# Substitutions in a minibinder for ribosomal protein uL18

The target is bacterial large ribosomal subunit protein uL18.

Target sequence: MSLERKVAQSARRRALRVRGKFKTIGNTLPRVSVFRSSQHMYAQVIDDQAQRTLVSCSSLEFEVSGDKKTVAKAIGLELAKRALEKKIDAAVFDRGQFLYHGRVKALADGLREGGMRI

Starting binder sequence: PPPRAISAKPRRDSRGTPAWLVRYEFEGKKRMDAIGDPKFMKNGEPDLSADPQELAEYLASQQ

Co-folded model of the target and the binder:
């Protein structure tokens, strides 16, 4: 391998690191996992390949009134902020079979408004 | 100061994935987090012999 080829290869690797502001986890996107009860909601972004929570946020972090949709949207906004700080800008959000009370939709809206591709 | 466990309950997320859902107090704040780590699972379900205080300490160590 010539010296010029080694230098060019090193420069290409460096350029890709600089331009790679955001990353996917392995060959799959991380997953948004949501737990809810009548009074509380907890959401996290998970790397399923590593079985690790990357970021999370819960309703306990907010001192808002009893409007659960507003709290759910706030969770989504904050979760997105935390994900972006770790260079995660996209995730799979599957609402599954949870009963719809608007909170899951509000969470998804908050994630999108916070800058995540859901 | 060490965390203080408030509750630890087996729960399933929106896709049906089982985990421990743990409420605890740490650094003067009440927190809620989920644990799916195999260390606290048995046969793919939350290990019911797990100590809620140990679960809270695990979560605090990841702060």
């Amino acid at each position: 391998m010539s010296l010029e080829r080694k230098v060019a290869q090193s420069a290409r690797r460096r350029a890709l690191r600089v331009r790679g502001k955001f990353k996917t986890i392995g060959n799959t996107l991380p997953r948004v996992s949501v737990f809810r009860s009548s009074q509380h909601m907890y959401a996290q972004v998970i790397d399923d390949q590593a079985q690790r929570t990357l970021v999370s946020c819960s309703s306990l972090e907010f001192e808002v009134s009893g409007d659960k949709k507003t709290v759910a949207k706030a969770i989504g906004l904050e979760l997105a902020k935390r994900a972006l700080e770790k260079k995660i800008d996209a995730a799979v959000f599957d609402r599954g079979q949870f009963l719809y009370h608007g909170r899951v939709k509000a969470l998804a809206d908050g994630l999108r408004e916070g800058g995540m591709r859901i | 100061p060490p965390p203080r466990a408030i509750s630890a309950k087996p729960r399933r997320d929106s896709r049906g994935t089982p985990a421990w859902l743990v409420r605890y107090e740490f650094e003067g704040k009440k927190r809620m987090d989920a644990i799916g780590d195999p260390k606290f699972m048995k046969n793919g379900e939350p290990d019911l012999s797990a100590d809620p205080q140990e679960l809270a300490e695990y979560l605090a160590s990841q702060q």

All structures and effects on binding described here come from computation, and none from experiment.

## The strands facing target Leu60, Tyr42 and Phe35

Candidate 1 is R23I, in the binder's second strand, where Arg23 only grazes target His40 and Leu60. The substitution is predicted to stabilize the complex, and this design becomes the reference. Ile23 keeps a faint contact with target Leu60, while elsewhere binder Ser14 now rests against target Arg95. A β-branched hydrophobic residue may suit a strand next to a leucine, though so light a contact explains little.

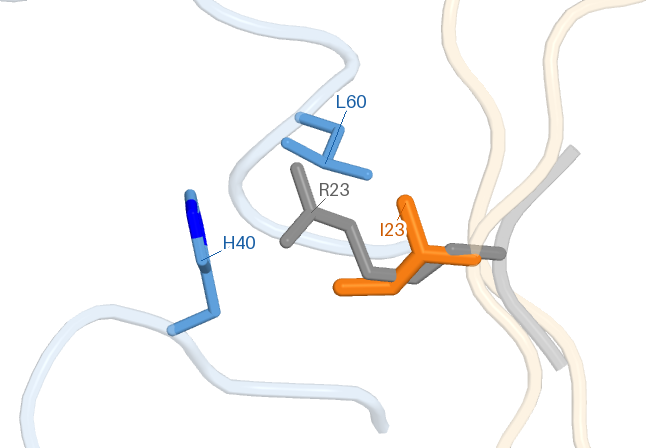
R23I near target His40 and Leu60, with the old side chain in gray, the new one in orange and target residues in blue. Throughout, dashed lines are the polar contacts of just the one model drawn; some don't hold up in repeat predictions, and the text doesn't count them.

Candidate 2, D33P, replaces a third-strand aspartate that lies against target Tyr42 and hydrogen-bonds to it. Predicted affinity decreases sharply, so Asp33 stays. The variant cannot be placed reliably on the target. Proline lacks both the carboxylate and a backbone NH, so it may remove the polar contact and distort the strand at once.

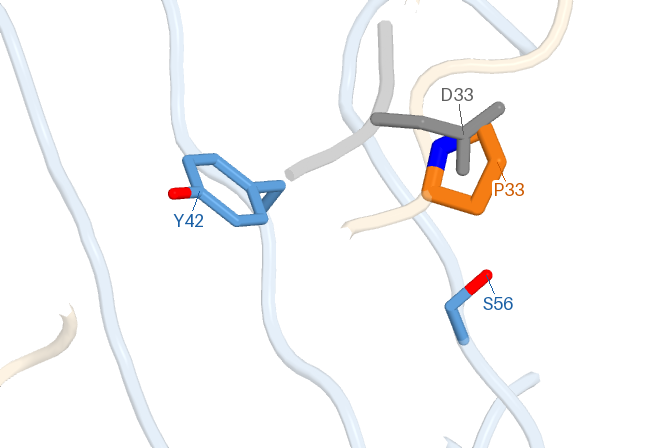
D33P with target Tyr42 and Ser56.

Candidate 3 carries R11A/D13P in the first strand. Both original residues contact target Phe35, and binder Asp13 also forms a salt bridge with target Arg31 and a hydrogen bond to target Ser33. The pair is computed to be highly unfavorable and is dropped. No dependable binding mode emerges. Less cover for the aromatic ring, lost polar contacts or a proline within the strand could each be responsible.

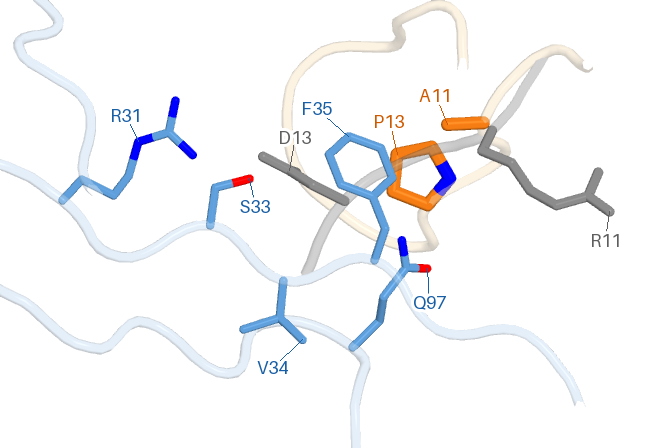
R11A/D13P overlaid on the earlier design's pose, with target Arg31, Ser33, Val34, Phe35 and Gln97.

Candidate 4 is R11I alone, again at the arginine that lies against target Phe35. It is expected to be a much weaker binder, and Arg11 is retained. The bound arrangement is uncertain. Hydrophobicity alone seems insufficient here: the long, flexible arginine may cover the ring in a way that a short, branched side chain cannot.

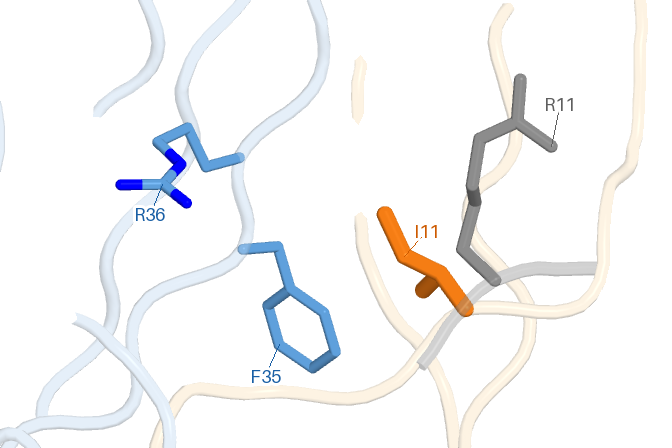
R11I beside target Phe35 and Arg36.

Candidate 5, R12V/I23S, changes two peripheral residues. Binder Arg12 brushes target Phe35 and Phe98, and binder Ile23 brushes target Leu60. Predicted affinity decreases, and the reference stands. Val12 and Ser23 keep the same marginal contacts, which leaves the decline unexplained and attributable to either substitution.

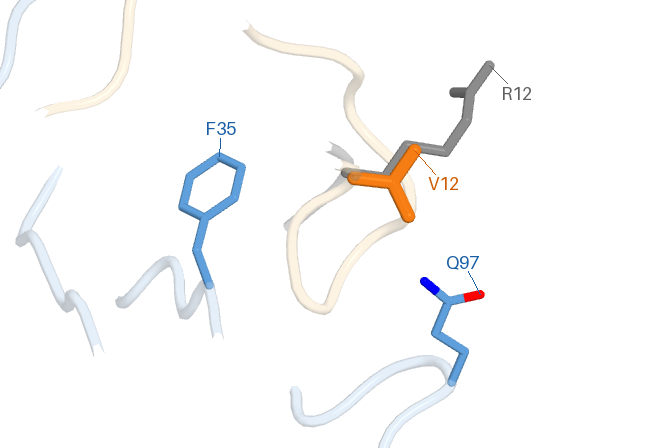
R12V with target Phe35 and Gln97.

## The loop at target Val34 and the patch around target Tyr42

Candidate 6 puts S14P/R15K in the loop after the first strand. Binder Ser14 makes backbone-to-backbone hydrogen bonds with target Val34 and Gln97, bonds through its side chain to the backbone of target Val34 and Asp94, and contacts target Arg95 and Phe98. Binder Arg15 forms salt bridges with target Asp48 and Asp94 while lying against the like-charged target Arg31.

The pair is predicted to destabilize the complex and is not kept. Pro14 touches target Val34 and Arg95 but makes none of those hydrogen bonds. Lys15 remains near target Arg31 and contacts target Asp94, with neither salt bridge. Either set of lost polar interactions could account for the result.

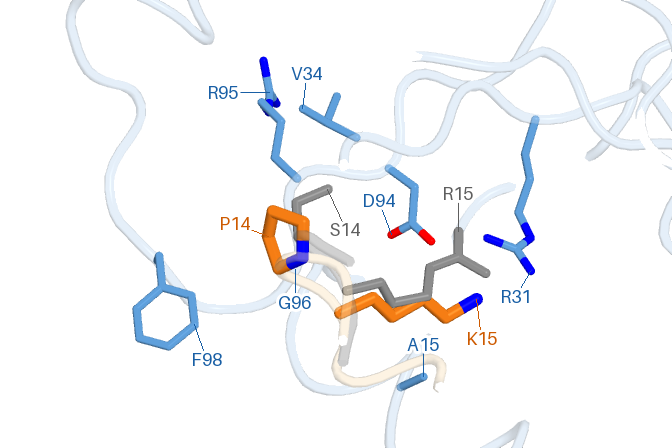
S14P/R15K with the old binder overlaid on the new pose, among target residues including Arg31, Val34, Asp94, Arg95 and Phe98.

Candidate 7, M32S, shortens a third-strand methionine that spans target His40, Tyr42, Ser58 and Leu60. This is computed to be strongly unfavorable, and Met32 stays. The model offers no trustworthy placement of the variant. Serine is probably too small and polar to fill this patch.

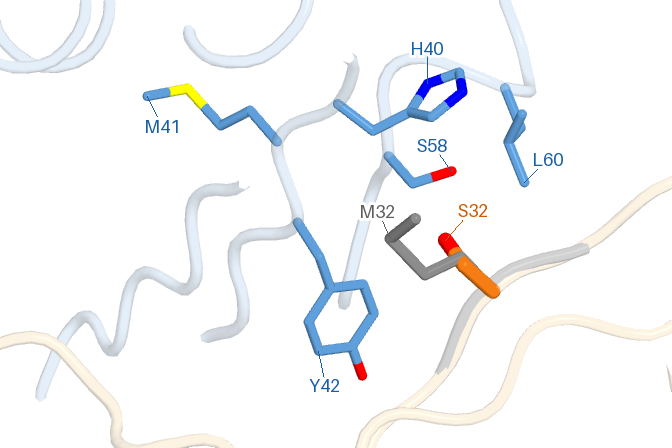
M32S overlaid on the earlier design's pose, with target His40, Met41, Tyr42, Ser58 and Leu60.

Candidate 8 is S14L/L21M. Binder Ser14 holds the hydrogen-bond network around target Val34, and binder Leu21, in the second strand, sits against target Phe35 and Tyr42. Predicted affinity increases greatly, and both substitutions join R23I in the reference.

Leu14 keeps the backbone hydrogen bond with target Val34 and gives up the others, nestling among target Val34, Arg36, Arg95 and Val104. Met21 touches the same two rings as its predecessor. Binder Asp13 now lies near the like-charged target Asp94, and binder Arg15 no longer presses against target Arg31. Burying leucine between valines and the aliphatic stems of arginines plausibly outweighs the lost bonds, but a better fit of the flexible methionine may also contribute.

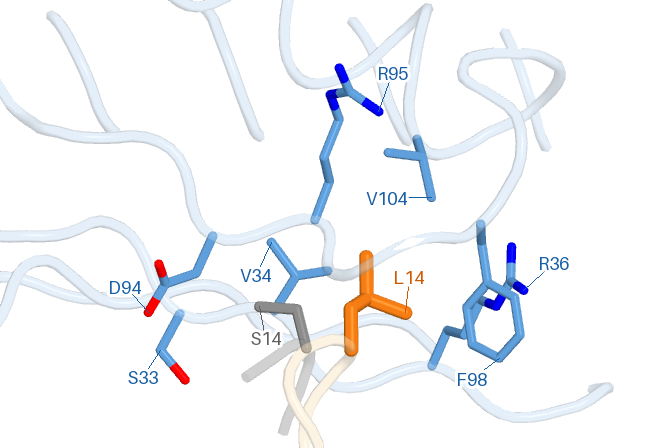
S14L among target residues including Val34, Arg36, Arg95, Phe98 and Val104.

Candidate 9, R12K/T17K, alters residues in the first and second strands that each just reach target Phe35. It is predicted to destabilize the complex severely and is set aside. There is no reliable bound structure, and the slight original contacts do not explain so large an effect.

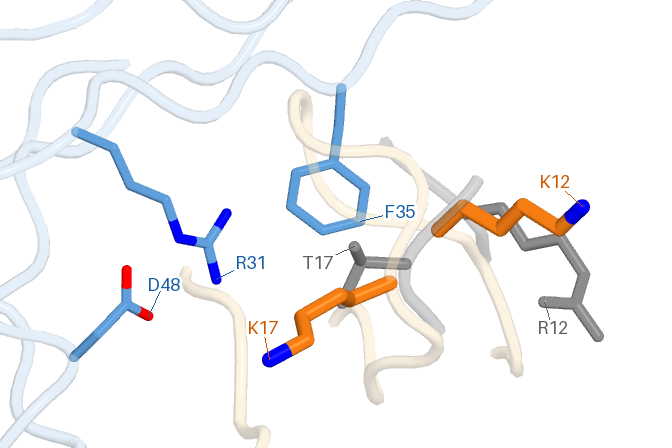
R12K/T17K overlaid on the earlier design's pose, with target Arg31, Phe35 and Asp48.

Candidate 10, M32V, returns to the methionine covering target His40, Tyr42, Ser58 and Leu60. A much weaker binder is expected, so the reference is unchanged. As with serine, the binding mode is unresolved. Valine is nonpolar, which suggests that this position needs reach as well as hydrophobic character.

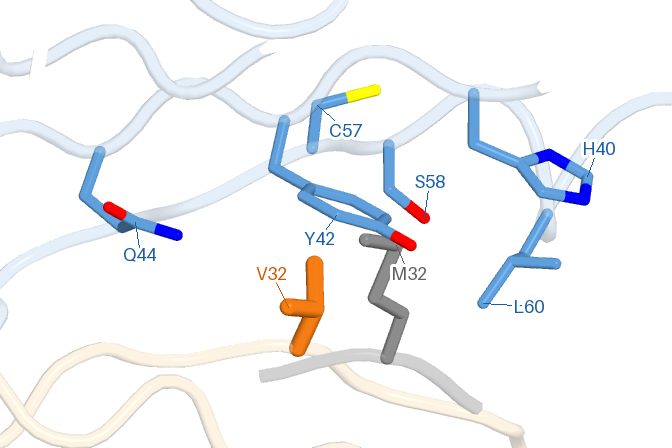
M32V facing target residues including His40, Tyr42, Ser58 and Leu60.

Candidate 11 combines R12M/L14M. Binder Arg12 skims target Phe35, while binder Leu14 bonds to the backbone of target Val34 and contacts target Val34, Arg36, Arg95 and Val104. The combination is computed to be unfavorable and is not carried forward.

Met12 still skims the ring. Met14 keeps the backbone bond and both valine contacts, but exchanges the two target arginines for target Phe98. Binder Asp13 is also no longer close to target Asp94. Leucine's branched shape may fill this site better, although the loss of binder Arg12 could equally matter.

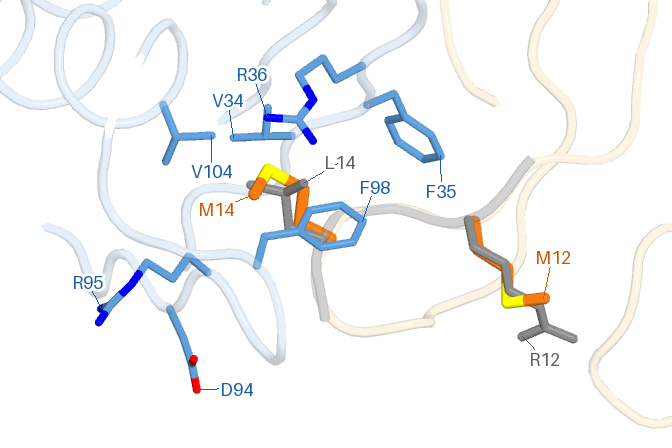
R12M/L14M with target residues including Val34, Phe35, Arg36, Arg95, Phe98 and Val104.

Candidate 12 is M21L/K30Y. Binder Met21 lies on target Phe35 and Tyr42, and binder Lys30, in the third strand, has a glancing contact with target Leu60. Predicted affinity decreases steeply, and neither substitution is kept.

Leu21 and Tyr30 have the same partners as the residues they replace. Binder Asp33 no longer rests on target Tyr42, and binder Asp13 loses its proximity to target Asp94. The result is consistent with Met21 contributing to the gain in candidate 8, but the accompanying tyrosine prevents a firm assignment.

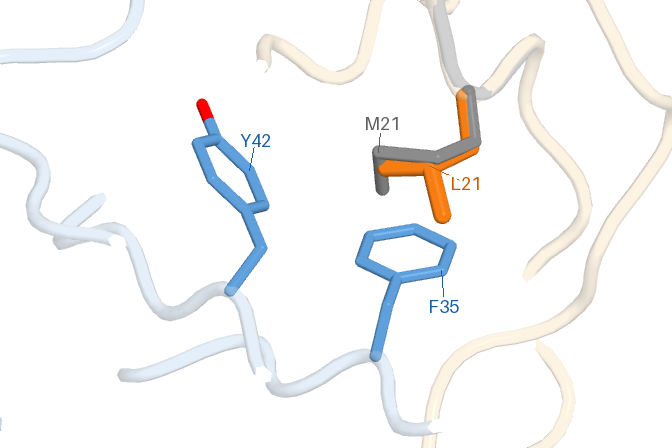
M21L with the old binder overlaid on the new pose, beside target Phe35 and Tyr42.

## Around target Ser33, Val34 and Phe35

Candidate 13, L14N/A19L, replaces the leucine seated between target Val34, Arg36, Arg95 and Val104, along with a second-strand alanine touching target Phe35. It is computed to be very unfavorable, and the reference holds.

Asn14 makes a serine-like set of hydrogen bonds to the backbone of target Val34, Asp94 and Gln97, but loses target Arg36 and Val104. Leu19 finds no consistent partner. Binder Asp13 and Ala34 lose contact with target Phe35, while binder Met32 gains it. Polar bonds may be a poor exchange for nonpolar burial at position 14, and bulk at position 19 may disturb the fit around the ring.

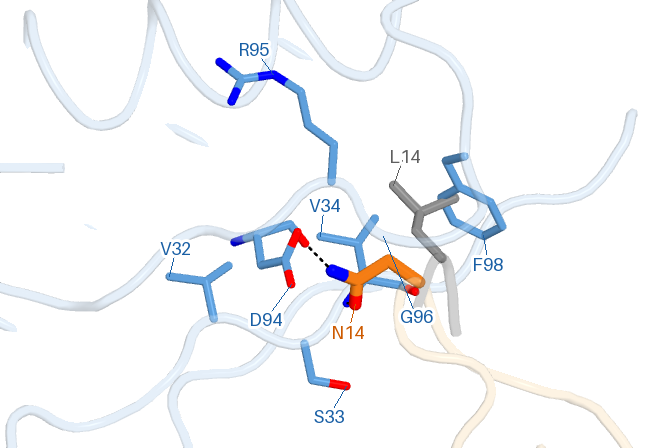
L14N with target residues including Val34, Asp94, Arg95 and Phe98.

Candidate 14 carries D13N/G36A. Binder Asp13 forms a salt bridge with target Arg31, hydrogen-bonds to target Ser33, touches target Phe35 and sits near target Asp94. Binder Gly36, in a loop, has no persistent target contact. This candidate is expected to be a stronger binder and becomes the reference.

Asn13 preserves the contacts with target Ser33 and Phe35, shedding both the salt bridge and the like-charge pairing. Ala36 still has no steady partner. Binder Arg15 now touches target Gly96 and is clear of target Arg31, and binder Lys30 settles against target Leu60. Relief of charge repulsion may more than repay the lost salt bridge, though alanine could also help by stiffening its loop.

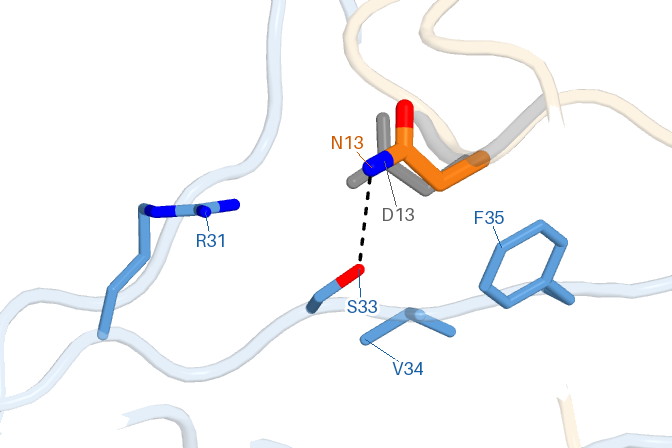
D13N with target Arg31, Ser33, Val34 and Phe35.

Candidate 15 is R11P/A34L. Binder Arg11 and Ala34 both contact target Phe35, and the alanine also lies against target Tyr42 and hydrogen-bonds to it through its own backbone. The pair is predicted to destabilize the complex greatly and is discarded. Its position on the target is uncertain. Proline may disrupt the first strand, and leucine may crowd the two rings.

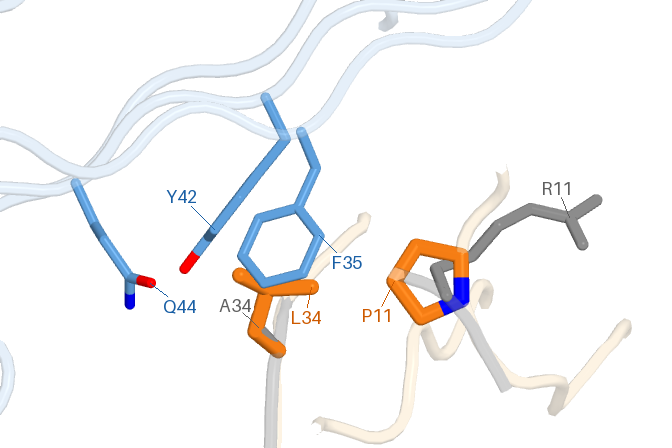
R11P/A34L overlaid on the earlier design's pose, with target Phe35, Tyr42 and Gln44.

Candidate 16 is R12F/L14R. Binder Arg12 grazes target Phe35, and binder Leu14, still backbone-bonded to target Val34, now contacts target Phe98 as well as Val34, Arg36, Arg95 and Val104. Predicted affinity decreases by a wide margin, and both original residues stay. No convincing bound arrangement is found. An arginine at position 14 would bring positive charge into a partly nonpolar site flanked by two target arginines, a likely penalty that cannot be separated from the effect of R12F.

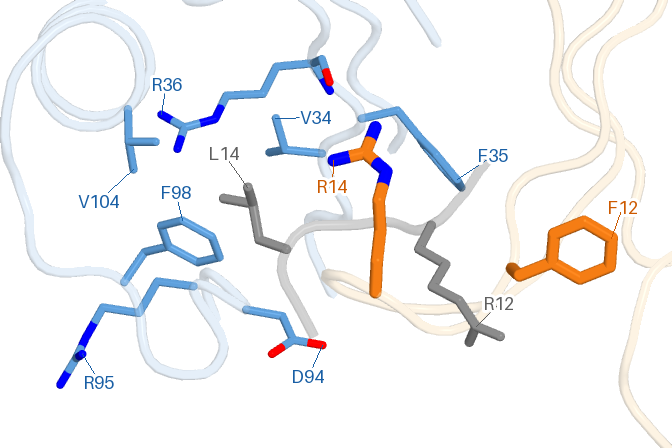
R12F/L14R overlaid on the earlier design's pose, among target residues including Val34, Phe35, Arg36, Arg95 and Val104.

Candidate 17, R11V/R12D, replaces one arginine lying on target Phe35 and another that only just meets it. The change is computed to be strongly unfavorable and is not adopted. The model cannot settle on a binding mode. Valine may lack the necessary reach, as proposed for isoleucine, and the charge reversal next door may add to the cost.

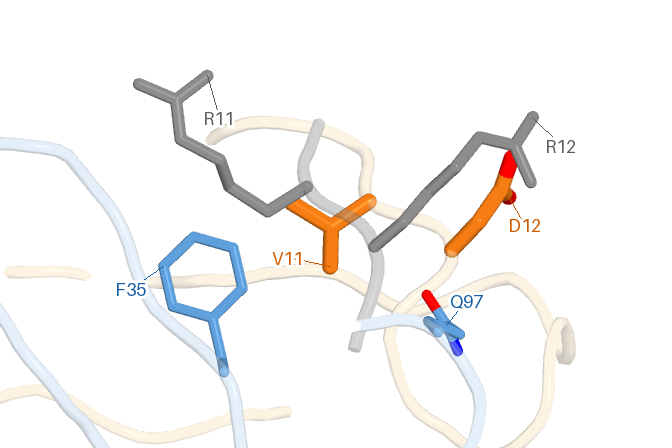
R11V/R12D with target Phe35 and Gln97.

## The interface as a whole

The best design is candidate 14, which carries D13N/S14L/L21M/R23I/G36A. It is expected to be a much stronger binder than the starting design, and its interface is modelled with confidence.

Final binder sequence: PPPRAISAKPRRNLRGTPAWMVIYEFEGKKRMDAIADPKFMKNGEPDLSADPQELAEYLASQQ

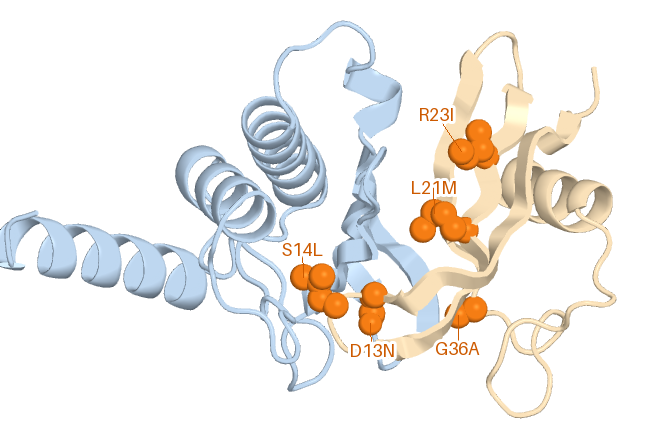
The final complex, with the target in pale blue, the binder in pale orange and side chains that differ from the start as orange spheres.

The predictions favor a binder whose strands cover target Phe35 and Tyr42 with long, flexible side chains interspersed with small ones: Arg11, Met21 and Met32 alongside Ala19 and Ala34. Single substitutions support binder Arg11 over isoleucine and binder Met32, which reaches across to target Leu60, over serine or valine. They also support the hydrogen-bonding Asp33 over proline and, at the binder's edge, Ile23 over arginine.

In and beside the binder's loop, the favored combination is a neutral hydrogen-bonding Asn13 facing target Ser33, a hydrophobic Leu14 that reaches target Val104 while keeping its backbone bond to target Val34, and Arg15 paired with target Asp94. These preferences, like those for Met21 and the alanines, rest on paired substitutions and are less certain.

The predictions disfavor proline in the binder's contacting strands and loop, short side chains at positions 11 and 32, and probably polar or charged residues at 14 and bulk at 19 or 34. They also argue for keeping binder Arg12: it hardly meets the target, yet every pair that replaces it lowers predicted affinity.